The starting design is an antibody Fv that sits against its target, a MoaD/ThiS family protein, with both chains engaged.

Target sequence: MRVIIQIPSALRGLTGNAHRVEVEAKTVGEALNALLEKFPAIERYIFDEQRRLRSFVNIFINERDIRTLNGLETRLNDSDRILILPAIAGGGDGWRKYI

Starting design: VH: QVQLQQWGAGLLKPSETLSLTCAVYGVSDDDDDAYWIRQPPGKGLEWIGEIDHDEITIYNPSLKSRVTISVDTSKNQFSLKLSSVTAADTAVYYCARPGFEPDSGVQTLGEIWGQGTMVTVSS VL: DIQMTQSPSSLSASVGDRVTITCRASQSVFELLNWYQQKPGKAPKLLIYAASNLSSGVPSRFSGSGSGTDFTLTISSLQPEDFATYYCQQSLIYPPTFGQGTKLEIK

This is the structural model for those sequences.
Amino acid sequence: MRVIIQIPSALRGLTGNAHRVEVEAKTVGEALNALLEKFPAIERYIFDEQRRLRSFVNIFINERDIRTLNGLETRLNDSDRILILPAIAGGGDGWRKYI
Amino acid sequence: QVQLQQWGAGLLKPSETLSLTCAVYGVSDDDDDAYWIRQPPGKGLEWIGEIDHDEITIYNPSLKSRVTISVDTSKNQFSLKLSSVTAADTAVYYCARPGFEPDSGVQTLGEIWGQGTMVTVSS
Amino acid sequence: DIQMTQSPSSLSASVGDRVTITCRASQSVFELLNWYQQKPGKAPKLLIYAASNLSSGVPSRFSGSGSGTDFTLTISSLQPEDFATYYCQQSLIYPPTFGQGTKLEIK
């Protein structure tokens, strides 16, 4: 599966200012691993020392939080979009999708 | 080569809605990320919010209840609306986006900012 | 919000001087710290991203260092065009937040 990982503006300094990274992967976890192979510096912002997602990092596939799906085991389709989104200060849902 | 021009009303009364538009020139397809920043006179910078290529928005929690950012892809424009303004909203408002290298087709290691719009809310 | 505190609030220096400006975050931002330059009447310009990387077109006399909570912007040989206000900004957690600014005046 060829999928696009979208890098939020807050993290683009770690991907050479790229806002999209195309990878081949079958699951969200594989896609993140492929991203880390291209940009190893981003790993410590995504995962803690115990290889768990950082509490301030959210992962979405096509607007759905992977925590409501199968987490890192969530399967991907061609042209799926993965969004890495840092937490918003204040603890609320400071964002929403507009169509 | 990518350029931003912005416009909108610069003088408002309290309770009105601030409405600004930013036009993007010189980029065809990877210009959908955009953000707004403001700067009160003689003071520092405050990030207002951003909109990405899928029209997902993120707003500063301090402004979330009053702010709307939208995009018109047919015109390569994005806009800011800020409702119920007070004198505290007096500032220069900037639109900005990531830079773009035409030869490589990827975003550059820079940012492109509009010229700024001074918005004054009468007391 | 992550608070960003700059030091000093202002300074004067001569052409050719080495200048340092510091920025402290209220909590670790790793290396996700940017520096901006703003001249009077102009929009800010990104100088440094991710603590130490020069933005496109920025002269090599500018450099950044630091990680975690403490960061430094250095101008190795001050030029007349470097008269400006400098802002740090964290980009780890929304909203991205700026320091209060450091005004650099040329003697």
């Amino acid at each position: 599966m060829r999928v696009i990982i979208q890098i939020p503006s807050a993290l683009r300094g770690l991907t050479g200012n790229a806002h999209r990274v195309e990878v081949e992967a079958k699951t969200v976890g594989e896609a993140l691993n492929a991203l880390l192979e291209k940009f190893p510096a981003i790993e410590r912002y995504i995962f803690d020392e115990q290889r768990r997602l950082r509490s301030f990092v959210n992962i979405f596939i096509n607007e759905r939080d992977i925590r409501t799906l199968n987490g890192l085991e969530t399967r991907l389709n061609d042209s799926d979009r993965i969004l890495i989104l840092p937490a918003i200060a204040g603890g609320g849902d400071g964002w929403r999708k507009y169509i | 080569q990518v350029q931003l021009q912005q416009w909108g009303a610069g003088l408002l009364k309290p309770s009105e809605t601030l409405s600004l538009t930013c036009a993007v020139y010189g980029v065809s397809d990877d210009d959908d990320d955009a953000y707004w920043i403001r700067q009160p006179p003689g003071k520092g910078l405050e990030w207002i919010g951003e909109i990405d290529h899928d029209e997902i928005t993120i707003y500063n929690p301090s402004l979330k209840s009053r702010v709307t950012i939208s995009v018109d892809t047919s015109k390569n424009q994005f806009s800011l609306k800020l409702s119920s303004v007070t004198a505290a909203d007096t500032a220069v408002y900037y639109c900005a986006r990531p830079g773009f290298e035409p030869d490589s087709g990827v975003q550059t290691l820079g940012e492109i900012w509009g010229q700024g719009t001074m918005v004054t809310v009468s007391s | 919000d992550i608070q960003m505190t700059q030091s000093p609030s202002s300074l004067s220096a001569s052409v050719g001087d080495r200048v340092t400006i510091t920025c402290r975050a209220s909590q670790s931002v790793f290396e996700l710290l940017n520096w901006y330059q703003q001249k009077p009447g102009k929009a800010p310009k990104l100088l440094i991203y991710a603590a130490s990387n020069l933005s496109s077109g920025v002269p090599s006399r500018f450099s950044g260092s630091g990680s975690g909570t403490d960061f430094t912007l250095t101008i190795s040989s001050l030029q007349p065009e470097d008269f400006a206000t400098y802002y740090c900004q964290q980009s780890l957690i929304y909203p991205p937040t700026f320091g209060q600014g450091t005004k650099l005046e040329i003697k």

Numbering runs sequentially along each chain. Antibody residues are marked heavy-chain or light-chain, and unmarked residues are the target's. Heavy-chain CDR-H2 lies along the strand from W95 to K97, while CDR-H1 reaches R12 and CDR-H3 meets N17 and H19. Light-chain CDR-L1 faces R44, Y45 and F56, and CDR-L3 follows the stretch from L85 to A89. All structures and binding outcomes here come from computation, with nothing measured.

## Round 1: Light-chain 93 and 94

Light-chain I93 touches A89, while light-chain Y94 rests against L85, P86 and I88 and forms backbone hydrogen bonds with A87 and A89. What happens with I to R at position 93 and Y to V at position 94?

The predicted effect is negative, so the starting design remains the parent sequence. The variant cannot be placed reliably on the target. Valine may cover too little of the tyrosine's surface, or arginine may suit this nonpolar stretch poorly.

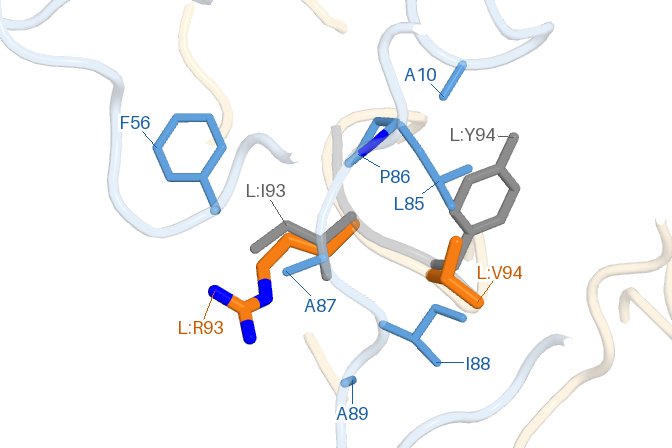
Light-chain I to R at position 93 and Y to V at position 94 are overlaid on the parent pose near L85 to A89, with old side chains gray, new ones orange and target residues blue. In every panel, a dashed line is a polar contact in that particular model; the text follows the consensus of the predictions, so the two can differ.

## Round 2: Heavy-chain 58, light-chain 30

Heavy-chain I58 contacts L85, I88 and W95, and light-chain F30 contacts Y45, R54 and F56. How does the design respond to heavy-chain I to V at position 58 with light-chain F to L at position 30?

The predicted effect is positive, and both mutations enter the parent sequence. The valine keeps W95, and the leucine keeps Y45 and F56. Light-chain I93 gains F56, though hydrogen bonds to K97 and A10 disappear elsewhere. Smaller nonpolar side chains may let the loops settle differently, but neither mutation can be credited alone.

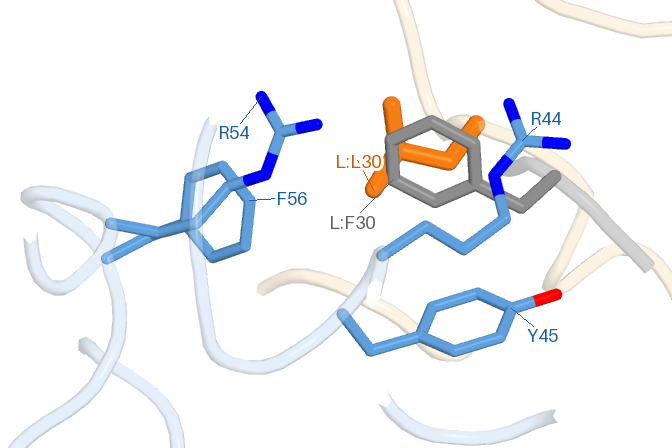
Light-chain F to L at position 30 is shown with R44, Y45, R54 and F56.

## Round 3: Light-chain 30, 32 and 94

Light-chain L30 touches Y45 and F56, and light-chain L32 touches L11 and Y45. Besides its backbone bonds, light-chain Y94 now meets P86, I88 and W95 and hydrogen-bonds to S9. What follows from L to A at position 30, L to R at position 32 and Y to K at position 94?

The predicted effect is strongly negative, and the parent sequence stays. No dependable pose emerges. Shrinking one hydrophobic side chain and making the others charged probably removes useful packing.

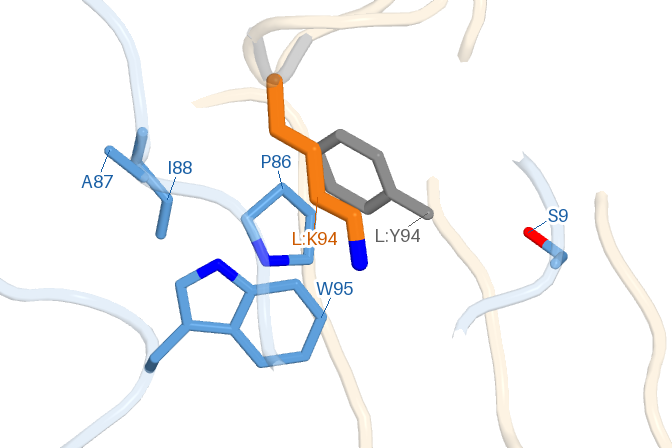
Light-chain Y to K at position 94 is overlaid on the parent pose near S9, P86, I88 and W95.

## Round 4: Heavy-chain 33, light-chain 31

Heavy-chain D33 forms a salt bridge with R12, as light-chain E31 does with R44. What comes of heavy-chain D to Y at position 33 with light-chain E to Q at position 31?

The pair has a large negative predicted effect and is dropped. Its placement is uncertain, but neutral side chains cannot form those salt bridges, so lost charge pairing is a plausible cause.

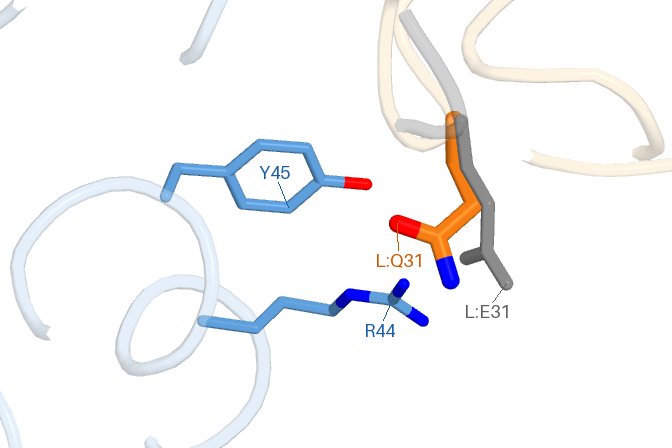
Light-chain E to Q at position 31 is overlaid on the parent pose beside R44 and Y45.

## Round 5: Light-chain 30, 92 and 94

Light-chain L30 meets Y45 and F56, light-chain L92 meets F56, and light-chain Y94 lies along P86 to A89. How do L to I at position 30, L to Y at position 92 and Y to T at position 94 fare?

Their predicted effect is sharply negative, and none is kept. Without a trustworthy pose, the cause is open. Threonine, like valine and lysine before it, lacks the ring that covers P86 and I88, though the other mutations may also contribute.

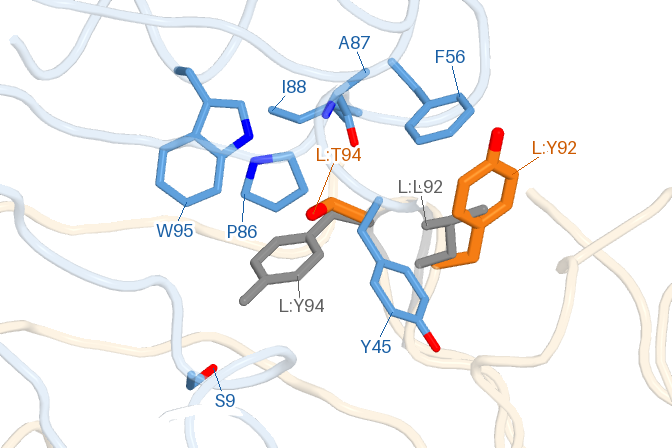
Light-chain L to Y at position 92 and Y to T at position 94 are overlaid on the parent pose near F56, P86 and I88.

## Round 6: Light-chain 91 and 92

Light-chain S91 only grazes A10, while light-chain L92 leans on F56. What do S to Y at position 91 and L to Y at position 92 bring?

They bring a strongly negative predicted effect, leaving the parent sequence unchanged. The complex has no clear arrangement, and adjacent tyrosines may need more room than this site offers.

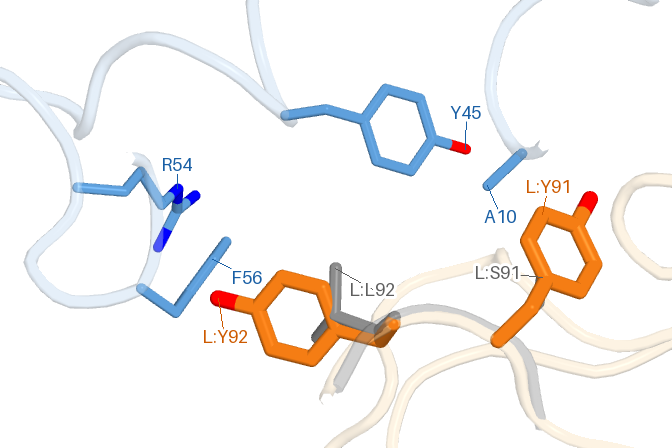
Light-chain S to Y at position 91 and L to Y at position 92 are overlaid on the parent pose near A10, Y45 and F56.

## Round 7: Light-chain 92

With light-chain L92 still against F56, what does L to F at position 92 do alone?

The predicted effect is again strongly negative, and leucine stays. No reliable pose is found, but this time the cost belongs to one mutation. Since both residues are hydrophobic, size or shape is the likelier problem.

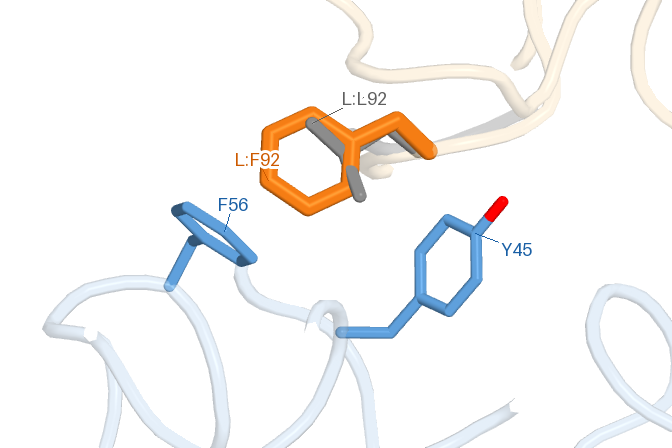
Light-chain L to F at position 92 is overlaid on the parent pose beside Y45 and F56.

## Round 8: Heavy-chain 31, light-chain 92

Heavy-chain D31 hydrogen-bonds to H19, and light-chain L92 contacts F56. What about heavy-chain D to L at position 31 with light-chain L to P at position 92?

Both are discarded after a large negative predicted effect, with the pose unresolved. Leucine's side chain cannot make the hydrogen bond, and proline may distort CDR-L3. Either could be responsible.

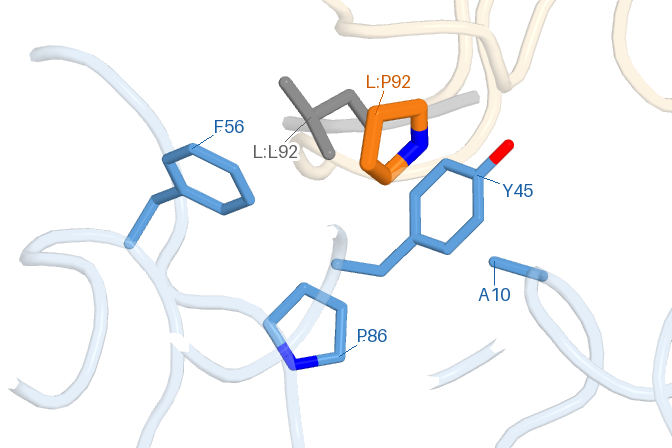
Light-chain L to P at position 92 is shown with A10, Y45, F56 and P86.

## Round 9: Heavy-chain 109

Heavy-chain L109 lies against G13 and N17. How does L to K at position 109 change things?

Here the predicted effect is positive, and lysine joins the parent sequence. It only brushes G13 and N17. Elsewhere, heavy-chain I51 and the backbone of heavy-chain E55 engage Y98, and heavy-chain H53 hydrogen-bonds to H19, while light-chain I93 loses A89. The benefit may be indirect, since the lysine's own contacts do not explain it.

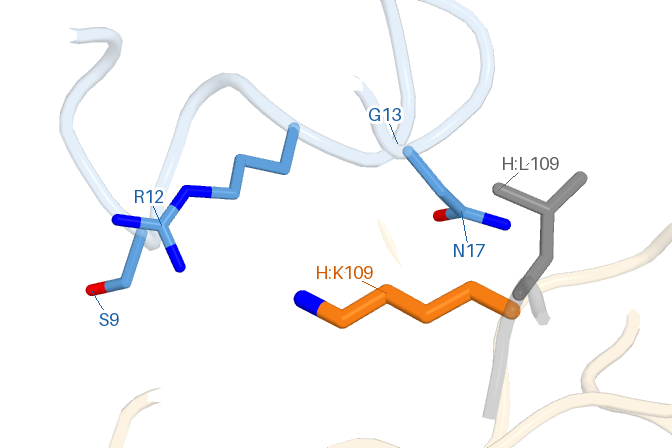
Heavy-chain L to K at position 109 is shown with S9, R12, G13 and N17.

## Round 10: Heavy-chain 57

Heavy-chain T57 hydrogen-bonds to the backbone of R96 through both its backbone and its side chain. What results from T to I at position 57?

The mutation is carried forward with a positive predicted effect. Isoleucine keeps the backbone pairing and rests against Y98, which also gains a hydrogen bond from the backbone of heavy-chain V71. Nonpolar contact with that ring seems to outweigh the lost hydroxyl.

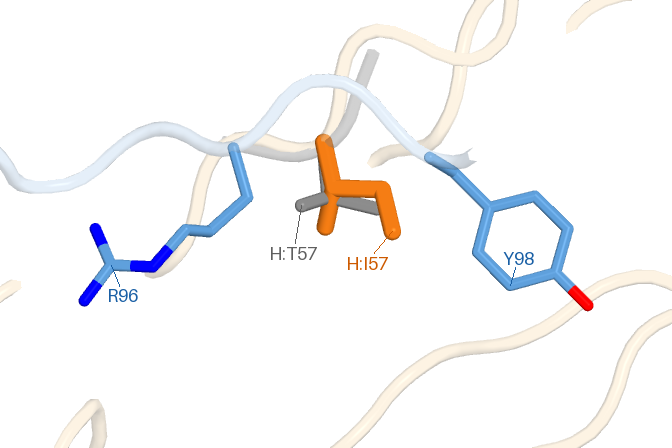
Heavy-chain T to I at position 57 is shown with R96 and Y98.

## Round 11: Light-chain 32

Light-chain L32 touches Y45. What is the effect of swapping in its isomer, L to I at position 32?

It is predicted to be negative, so leucine remains. Isoleucine still touches Y45, and the contacts offer no explanation. Branching closer to the backbone may fit less comfortably.

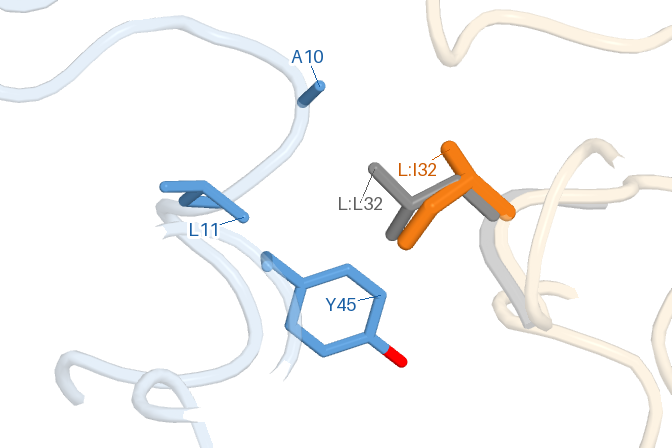
Light-chain L to I at position 32 is shown with A10, L11 and Y45.

## Round 12: Heavy-chain 53, 55 and 100

Heavy-chain H53 hydrogen-bonds to R12 and touches H19. Heavy-chain E55 lies against Y98 and heavy-chain F100 against N17, each also bonding through its backbone. Where do H to P at position 53, E to G at position 55 and F to Y at position 100 lead?

Together they have a positive predicted effect, and all enter the parent sequence. Proline keeps H19, and glycine keeps the backbone bond to Y98. The tyrosine has no lasting target contact, while heavy-chain Q107 picks up N17. Proline and glycine may favor the CDR-H2 turn, but the individual contributions are unknown.

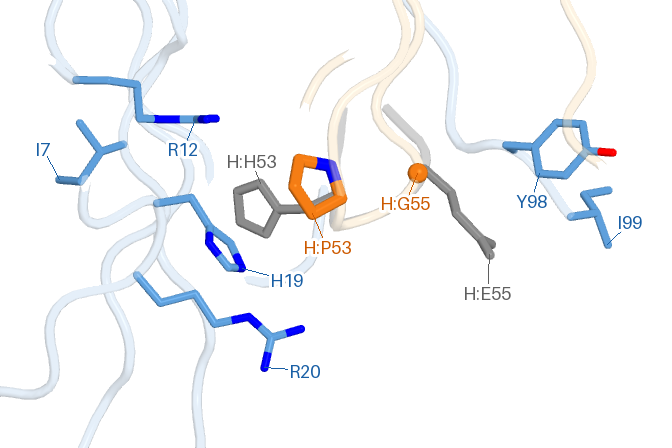
Heavy-chain H to P at position 53 and E to G at position 55 are shown with R12, H19, R20 and Y98.

## Round 13: Light-chain 93

Light-chain I93 now sits against A87. How does I to S at position 93 turn out?

The predicted effect is negative, and isoleucine is retained. Serine makes only glancing contact with P86 and A87, suggesting that a small polar side chain covers this nonpolar patch poorly.

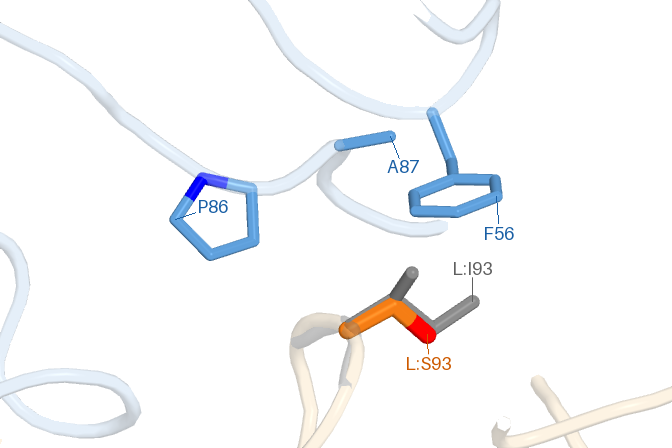
Light-chain I to S at position 93 is shown with F56, P86 and A87.

## Round 14: Heavy-chain 103 and 104, light-chain 93

Heavy-chain D103 and heavy-chain S104 have no persistent target contact, while light-chain I93 touches A87. What happens with heavy-chain D to I at position 103, heavy-chain S to G at position 104 and light-chain I to V at position 93?

The predicted effect is roughly neutral, so the parent sequence stands. The new heavy-chain residues remain unengaged, and the valine contacts F56 and A87. It plausibly preserves the nonpolar contact that serine gives up.

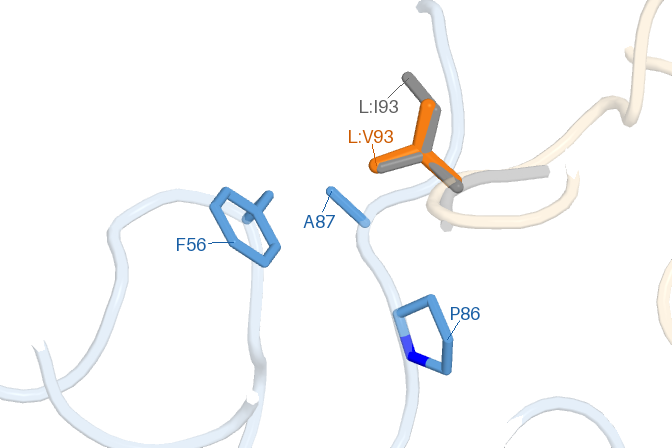
Light-chain I to V at position 93 is shown with F56, P86 and A87.

## Round 15: Heavy-chain 57 and 58

Heavy-chain I57 pairs with the backbone of R96 and touches Y98, while heavy-chain V58 now meets I88. What do I to D at position 57 and V to I at position 58 produce?

A negative predicted effect follows, and neither is kept. Aspartate retains the backbone pairing and adds a salt bridge to R96, while isoleucine meets W95. Y98 loses contact with both heavy-chain position 57 and heavy-chain S70. The salt bridge may not repay that loss, although the two mutations cannot be separated.

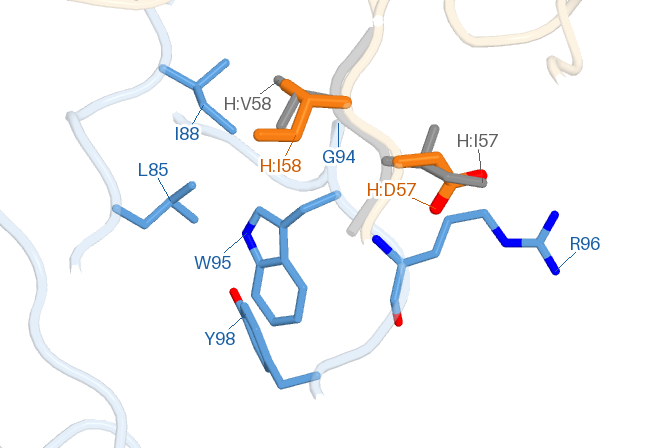
Heavy-chain I to D at position 57 and V to I at position 58 are shown with I88, W95, R96 and Y98.

## Round 16: Light-chain 92 revisited

Light-chain L92 still contacts F56, but the heavy chain has changed since round 7. How does L to F at position 92 fare in this setting?

The predicted effect is negative, though less severely than before, and leucine stays. Phenylalanine now has a defined place against F56 and P86, while heavy-chain P61 loses I88. Accommodating the ring may disturb the fit nearby.

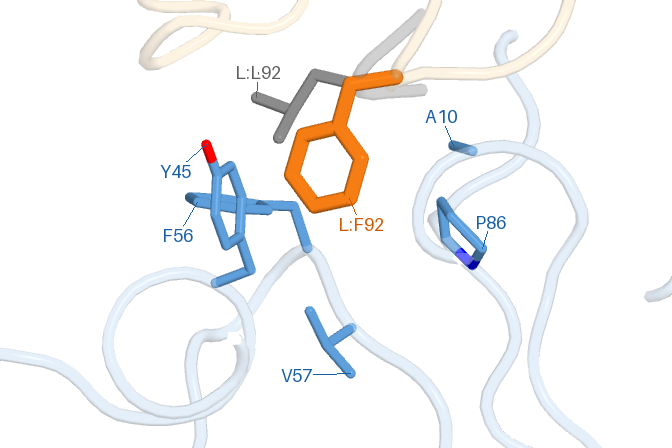
Light-chain L to F at position 92 is shown with A10, Y45, F56 and P86.

## The resulting design

The best design is the parent sequence established in round 12: VH: QVQLQQWGAGLLKPSETLSLTCAVYGVSDDDDDAYWIRQPPGKGLEWIGEIDPDGIIVYNPSLKSRVTISVDTSKNQFSLKLSSVTAADTAVYYCARPGYEPDSGVQTKGEIWGQGTMVTVSS VL: DIQMTQSPSSLSASVGDRVTITCRASQSVLELLNWYQQKPGKAPKLLIYAASNLSSGVPSRFSGSGSGTDFTLTISSLQPEDFATYYCQQSLIYPPTFGQGTKLEIK

Its heavy chain carries H to P at position 53, E to G at position 55, T to I at position 57, I to V at position 58, F to Y at position 100 and L to K at position 109. Its light chain carries F to L at position 30. The overall predicted effect is strongly positive relative to the start, and the interface is modelled with confidence.

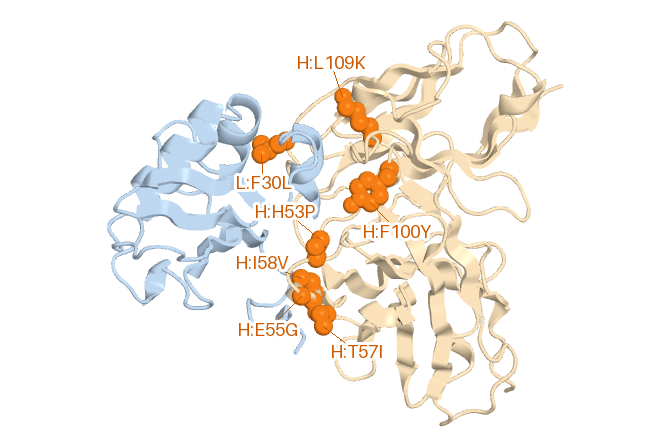
The whole final complex shows the target in pale blue and the binder in pale orange, with side chains that differ from the start as orange spheres.

## What does this target want?

On the light chain, the predictions favor aliphatic side chains around Y45 and F56, with leucine at positions 30, 32 and 92. Position 93 suits isoleucine, and probably valine, against A87. Light-chain Y94 covers L85, P86 and I88 while pairing its backbone with A87 and A89. Every variant replacing it fares worse, though each carries other mutations too.

On the heavy chain, they favor a CDR-H2 that pairs its backbone with R96 and Y98 and offers nonpolar side chains at positions 56 to 58, notably isoleucine at 57 against Y98. Lysine is preferred to leucine at position 109. Acidic residues meet the target's arginines: heavy-chain D33 and heavy-chain D52 at R12, heavy-chain D54 at R20 and R81, and light-chain E31 at R44.

The predictions argue against an aromatic ring at light-chain position 92, isoleucine at light-chain position 32 and serine at light-chain position 93. They also disfavor giving up the acids at heavy-chain position 33 and light-chain position 31 together.